# Mutating a minibinder against ribosomal protein eL22

The target was the large ribosomal subunit protein eL22.

Target sequence: MAPRVPRGKKLVQNFNIDISDPAGDKIIDPAAFEKFLHDRIKVQGQTGNLGDVVTITRNGTDSIAVATKGPFSKRYLKYLSKKFLKKNKVREYLRVIAVNKNTYKLKYFNISNQEEEAEE

Starting minibinder: DEEEEAEEASLPADPREVARRFKAALKKADSAAEMFEVMREMVRENRHLRRFNRNRVLRLGFVAFIKRMLAELAAEEEQQ

A model of the two together, with the target as the first chain:
Amino acid sequence: MAPRVPRGKKLVQNFNIDISDPAGDKIIDPAAFEKFLHDRIKVQGQTGNLGDVVTITRNGTDSIAVATKGPFSKRYLKYLSKKFLKKNKVREYLRVIAVNKNTYKLKYFNISNQEEEAEE
Amino acid sequence: DEEEEAEEASLPADPREVARRFKAALKKADSAAEMFEVMREMVRENRHLRRFNRNRVLRLGFVAFIKRMLAELAAEEEQQ
Repeated sequence: MAPRVPRGKKLVQNFNIDISDPAGDKIIDPAAFEKFLHDRIKVQGQTGNLGDVVTITRNGTDSIAVATKGPFSKRYLKYLSKKFLKKNKVREYLRVIAVNKNTYKLKYFNISNQEEEAEE
Repeated sequence: DEEEEAEEASLPADPREVARRFKAALKKADSAAEMFEVMREMVRENRHLRRFNRNRVLRLGFVAFIKRMLAELAAEEEQQ
């Protein structure tokens, strides 16, 4: 008898936080951000205990991947990302911008306005 | 002779000199608000620099400013 794979598995979501700009510039430490998320994400009301429900990995200096099993809010990641920026005294310089359904990017504040003028 | 004067006034700014002046202006800024004002002035004064990537210059100056502010904050905390 082959083992069964259950049908109707819980929601699996893969979120990404693109940190390539500030991490590449050494404004942010990717390991510190990964640890912050690990320590602050609540599962069933408790922090620091992710079990197999939330898995956090780094993709070099480019991004932090957050894989979840079950309901999980993308906006919760935005909230925690903003708190990390504030703790590290860089909130005034960096914004957390939604790039697509599952991805946030840390962008320098106001550079896009300057870039719009530069394109012509 | 008048053409020579007009020609000097119309020469494009050296991209390296633009970056140098921008960095010097940022050294005078002591807050995020002042830094953003310096950035806006740089863009306004250098709209003609199509061959120069203003975004690269802005990013380099911005990053240097952030690092200076963080270093000053760390130095203050050590004095406590």

Every structure and binding effect described here was computed, and none was measured.

## Helices 3 and 4 and the loop between them

Round 1 put alanine in place of the binder's Phe36 and glutamate in place of Arg50, and the pair was predicted to destabilize the complex. Phe36, in helix 3, had rested against the target's Phe109, while Arg50, in a loop, had no lasting partner. The variant could not be placed reliably on the target. Losing an aromatic contact was the likelier cause, although the charge reversal could have contributed.

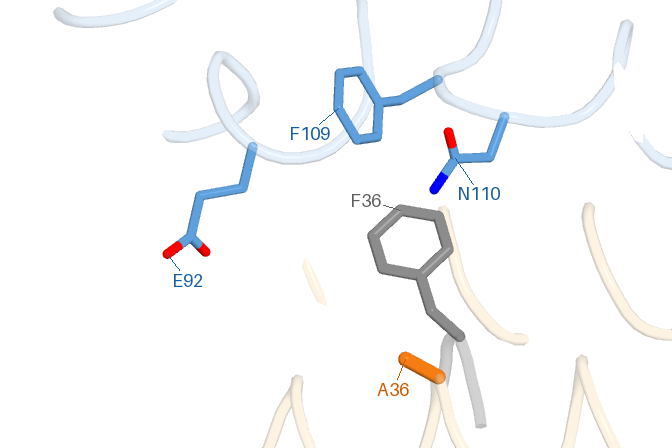
Alanine in place of Phe36, overlaid on the earlier pose near target Glu92, Phe109 and Asn110, with the old side chain gray, the new one orange and target residues blue. These views use one predicted model apiece and draw its polar contacts as dashes; only those that persist from model to model count as bonds in the text.

Round 2 changed helix 4, with histidine in place of Asn55, methionine in place of Ile66 and tyrosine in place of Glu77. The predicted destabilization was large, and the binding mode became uncertain. Of the three, only Ile66 had been well engaged, nestled among the target's Ile27, Tyr93 and Tyr108. Methionine is also hydrophobic, but its long, flexible chain may have fitted that pocket poorly.

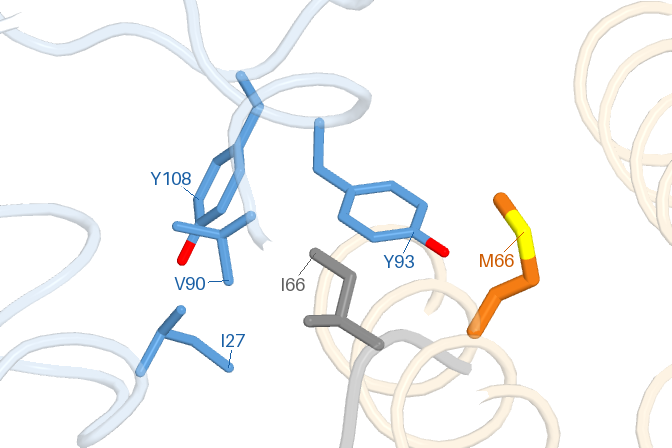
Methionine in place of Ile66, overlaid on the earlier pose among target Ile27, Val90, Tyr93 and Tyr108.

In round 3, methionine in place of Arg50, arginine in place of Met69 and glutamine in place of Leu73 were predicted to destabilize the complex. Binder residue 50 had been free of the target, Met69 had grazed the target's Tyr93, and Leu73 had leaned on its Lys89. No dependable pose emerged, though a new positive charge near that lysine was one possible liability.

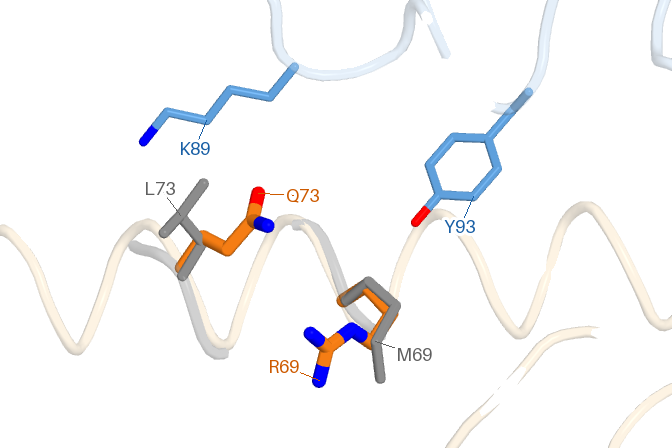
Glutamine in place of Leu73 and arginine in place of Met69, with target Lys89 and Tyr93.

Serine in place of Arg40 and threonine in place of Met69, in round 4, were also expected to destabilize the complex. The old side chains had only brushed the target's Gln114 and Tyr93, respectively, so the contacts hardly explained why the pose became uncertain. The starting design remained the current lead.

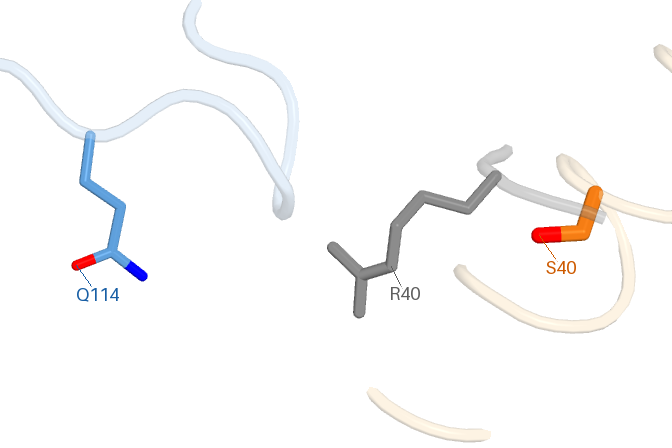
Serine in place of Arg40, with target Gln114.

## The target-facing side of helix 4

Round 5 introduced methionine in place of Phe62 and glutamate in place of Leu73, which together were predicted to stabilize the complex. Phe62 had touched the target's Tyr93 and Tyr108, and methionine kept the Tyr108 contact. Glu73 turned a nonpolar contact with the target's Lys89 into a salt bridge. Elsewhere, the binder's Ala32 reached the target's Tyr93, and its Arg54 paired with the target's Glu116. The gain could not be assigned to either mutation alone, and both entered the current lead.

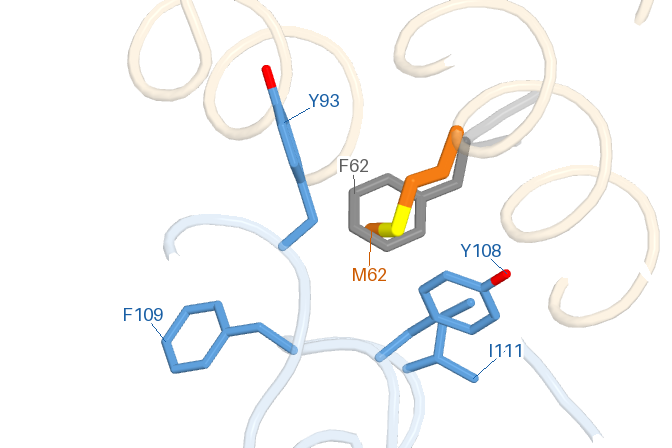
Methionine in place of Phe62, with target Tyr93, Tyr108, Phe109 and Ile111.

Round 6 combined leucine in place of Ala32, tryptophan in place of Arg59 and arginine in place of Val63. These were predicted to destabilize the complex severely, and no credible pose remained. Ala32, in helix 3, had sat against the target's Glu92 and Tyr93. Arg59 had formed salt bridges with the target's Asp21 and Asp25, and Val63 had also touched Asp25. Tryptophan could not reproduce that charge pairing, and the larger side chains at 32 and 63 may have crowded the interface.

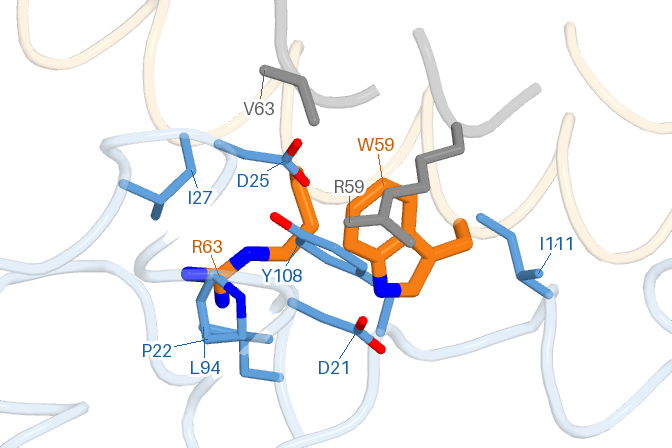
Tryptophan in place of Arg59 and arginine in place of Val63, overlaid on the earlier pose near target Asp21, Asp25, Ile27 and Tyr108.

With alanine in place of Val43, methionine in place of Val63 and aspartate in place of Leu70, round 7 brought another large predicted destabilization. Val43 had made no steady contact, but Val63 had adjoined the target's Asp25, and Leu70 had covered its Lys89 and Val90. The new pose was unresolved. Aspartate may have suffered because a short, charged group is costly to bury against a valine, even beside a lysine.

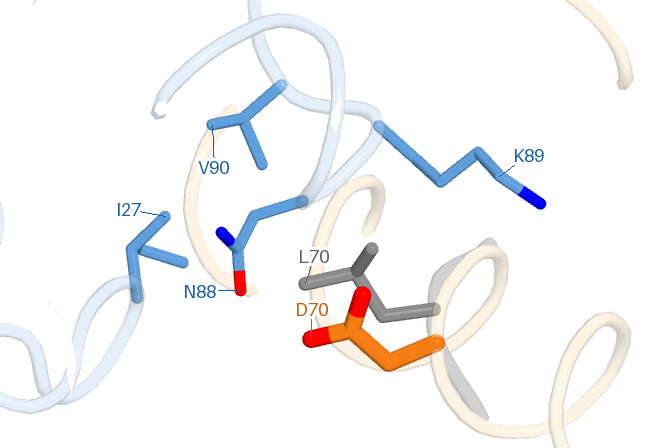
Aspartate in place of Leu70, overlaid on the earlier pose near target Ile27, Asn88, Lys89 and Val90.

## The N-terminal helices and the Lys89 edge

Round 8 placed glutamate at both Ser10 and Asp14, in binder helices 1 and 2, and was predicted to stabilize the complex. Neither position held a steady target contact before or after, so the interface offered no explanation. Glutamate favors helices more than serine or aspartate does, which might have steadied the binder itself. Both mutations were carried forward.

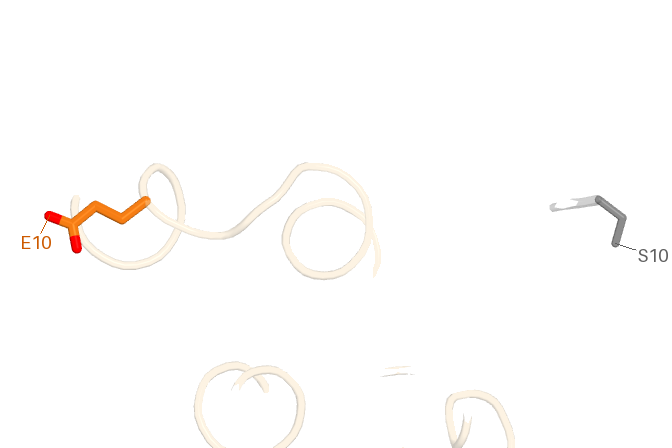
Glutamate in place of Ser10, with the old binder overlaid on the new pose and no target residue near enough to draw.

In round 9, glutamate in place of Ala6, aspartate in place of Glu37 and glutamine in place of Glu73 left the predicted stability essentially unchanged. Binder positions 6 and 37 stayed clear of the target. Gln73 gave up the salt bridge and only skimmed the target's Lys89, while the binder's Phe36 picked up the target's Ile111. The bridge therefore seemed dispensable, or else its loss was offset. The current lead kept Glu73.

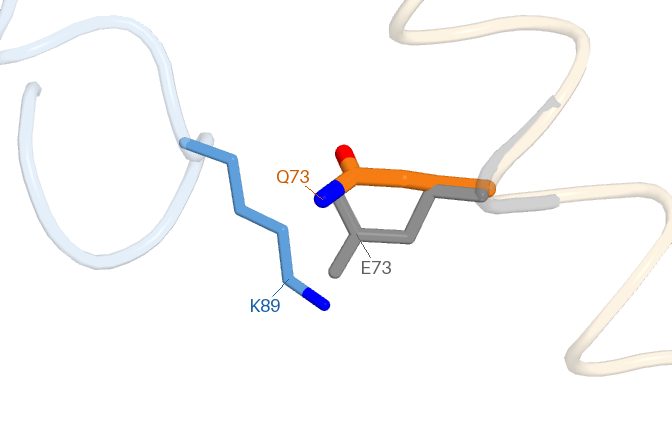
Glutamine in place of Glu73, with target Lys89.

Glycine in place of Ile66 and aspartate in place of Glu73 followed in round 10, and were computed to destabilize the complex greatly. There was no trustworthy pose to inspect. Glycine removed the side chain that had filled the space between the target's Ile27, Tyr93 and Tyr108, and it also tends to loosen helices. That seemed a more probable cause than shortening the acid facing the target's Lys89.

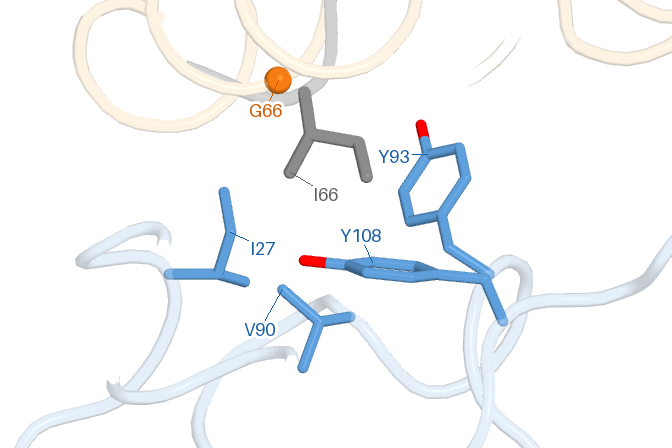
Glycine in place of Ile66, overlaid on the earlier pose among target Ile27, Val90, Tyr93 and Tyr108.

## Around the target's C-terminal tail

Round 11 put lysine in place of Arg51, alanine in place of Arg54 and isoleucine in place of Val63, all in helix 4. The complex was predicted to be strongly destabilized. Lys51 lost arginine's contact with the target's Glu116. Ala54 lost both a salt bridge to that glutamate and a hydrogen bond to the target's Ser112, which it now only grazed. Ile63 kept the target's Asp25 and added Tyr108, and the binder's Phe36 gained the target's Ile111, but the bridge from binder Glu77 to target Lys89 disappeared. Either the lost polar contacts or the extra bulk at 63 could have been responsible.

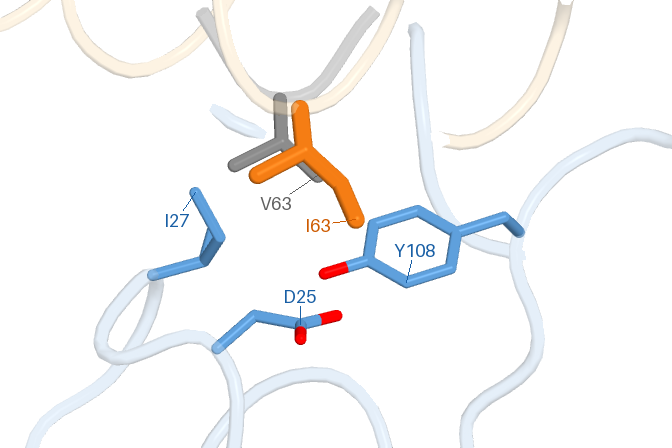
Isoleucine in place of Val63, with target Asp25, Ile27 and Tyr108.

Round 12 tried leucine in place of Arg40, histidine in place of Arg44 and glutamate in place of Arg47, and these too were predicted to destabilize the complex sharply. In the current lead, Arg40 had lain on the target's Ile111, Arg47 had just reached its Glu119, and Arg44 had no regular partner. None of the replacements engaged the target. Helix 3 also lost the contacts of Ala32, Met35 and Phe36 with the target's Glu92, Tyr93 and Phe109, respectively. Stripping positive charge near the target's acidic tail may have let this side of the interface open.

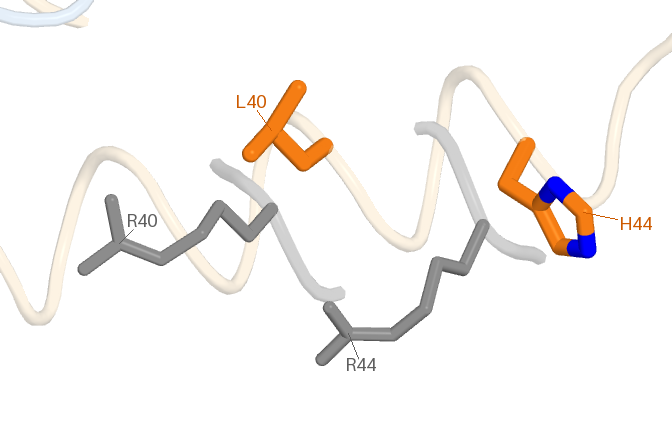
Leucine in place of Arg40 and histidine in place of Arg44, with the old binder overlaid on the new pose and no target residue within drawing range.

## Along helix 4, from rim to center

Asparagine in place of Glu3, serine in place of Ile66 and leucine in place of Glu73 made up round 13, which was predicted to destabilize the complex heavily. Glu3, in helix 1, had paired with the target's Lys26, and Glu73 with its Lys89. Neither replacement could form a salt bridge, and a small, polar serine was an unlikely match for the target's Ile27, Tyr93 and Tyr108. Without a reliable pose, these effects could not be separated.

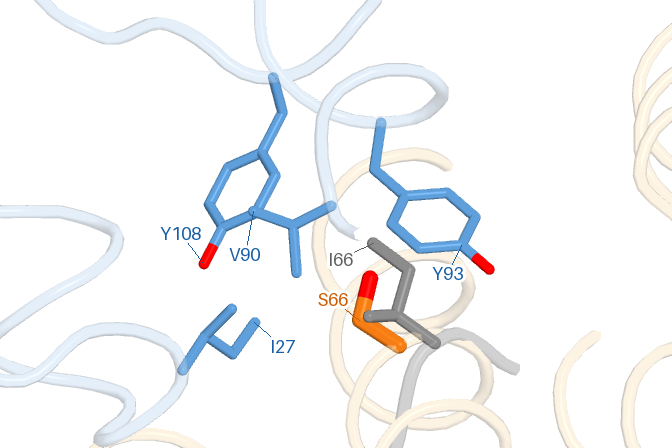
Serine in place of Ile66, with target Ile27, Val90, Tyr93 and Tyr108.

Round 14 put serine in place of Arg50, lysine in place of Arg51 and methionine in place of Arg54, a combination predicted to stabilize the complex. Position 50 remained unengaged. Lys51 traded the target's Glu116 for glancing contacts with Ser112 and Gln114, and Met54 gave up arginine's bonds to the target's Ser112 and Glu116. The contacts did not account for the gain, but they suggested that these links to the tail were expendable. In hindsight, Ile63 or Ala54 looked more suspect in round 11 than Lys51. This variant became the current lead.

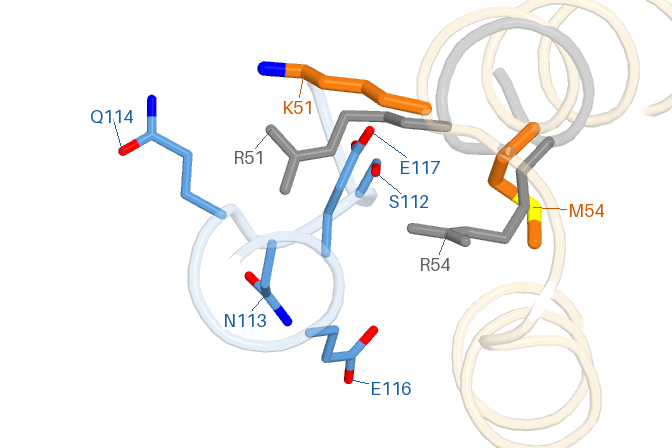
Lysine in place of Arg51 and methionine in place of Arg54, with target Ser112, Gln114 and Glu116.

In round 15, leucine in place of both Phe65 and Ile66 produced a large predicted destabilization and an ill-defined pose. Phe65 had rested on the target's Tyr93, next to Ile66 in its pocket of target Ile27, Tyr93 and Tyr108. Both positions stayed hydrophobic, so the loss probably reflected shape: a missing ring, a shifted branch point, or both.

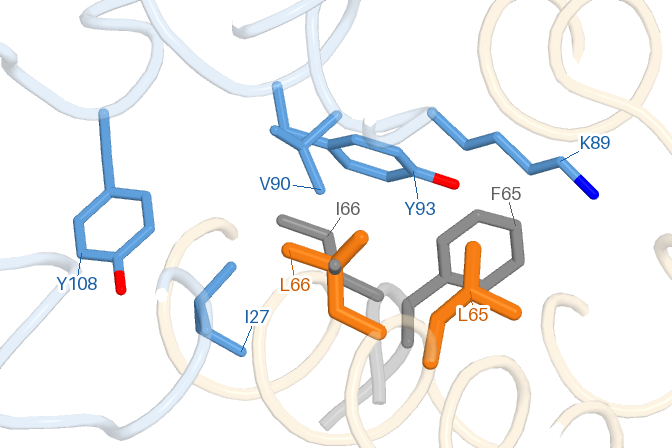
Leucine in place of Ile66 and Phe65, with target Ile27, Val90, Tyr93 and Tyr108.

Valine in place of both Ile66 and Leu70, in round 16, was predicted to destabilize the complex, though less drastically. Val66 still met the target's Ile27 and Tyr93 but no longer reached Tyr108. Val70 only brushed the target's Asn88, Lys89 and Val90, whereas leucine had sat firmly on the latter two. The shorter side chains apparently left the interface underfilled.

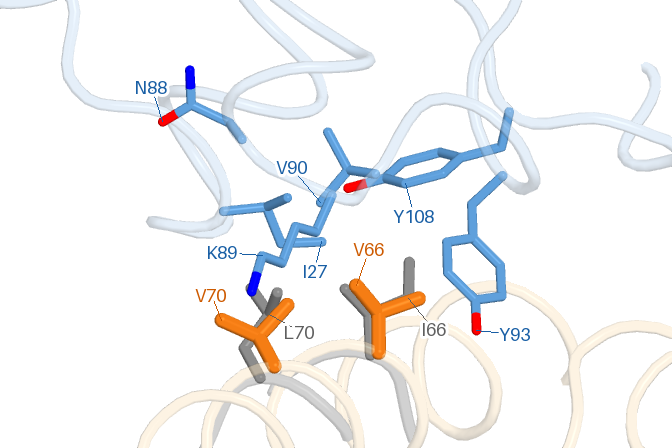
Valine in place of Ile66 and Leu70, with target Ile27, Lys89, Val90, Tyr93 and Tyr108.

## What eL22 asks of a binder

The best design came from round 14 and carried Glu10, Glu14, Ser50, Lys51, Met54, Met62 and Glu73. Its complex was predicted to be far more stable than the starting one, and its interface was modelled with confidence.

Final sequence: DEEEEAEEAELPAEPREVARRFKAALKKADSAAEMFEVMREMVRENRHLSKFNMNRVLRLGMVAFIKRMLAEEAAEEEQQ

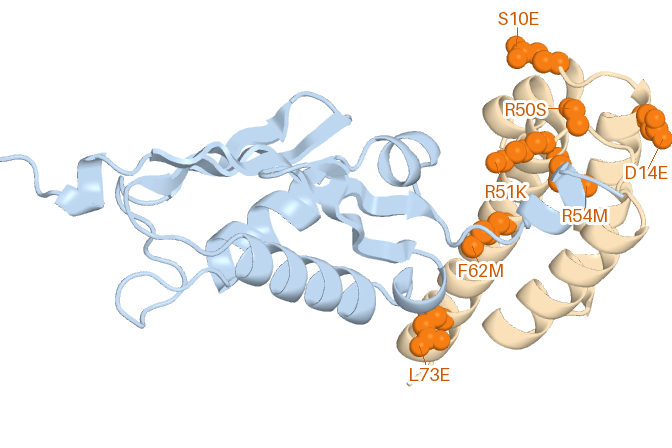
The whole final complex, with the target pale blue, the binder pale orange and side chains that differ from the start as orange spheres.

The predictions favor a closely fitted hydrophobic face on helix 4. At its center, Ile66 meets the target's Ile27, Tyr93 and Tyr108. Every variant that replaced it was predicted to be less stable, although each carried other mutations too. Around it, Met62 touches both target tyrosines, Phe65 rests on Tyr93, and Leu70 covers the target's Lys89 and Val90. Helix 3 adds a small Ala32 and a nonpolar Met35 beside the target's Tyr93, and an aromatic Phe36 against its Phe109.

At the rim, the models favor complementary polar groups. The binder's Arg59 pairs with the target's Asp25, whose backbone accepts a hydrogen bond from the binder's Lys67. Glu73 and Glu77 pair with the target's Lys89, though glutamine appeared tolerable at 73.

The predictions argue against shrinking or reshaping binder positions 65, 66 and 70, enlarging Ala32 or Val63, losing the charge at 59, and replacing Arg40, Arg44 and Arg47 together. They leave more freedom at positions 50, 51 and 54, where a more stable predicted complex needed no salt bridge to the target's tail.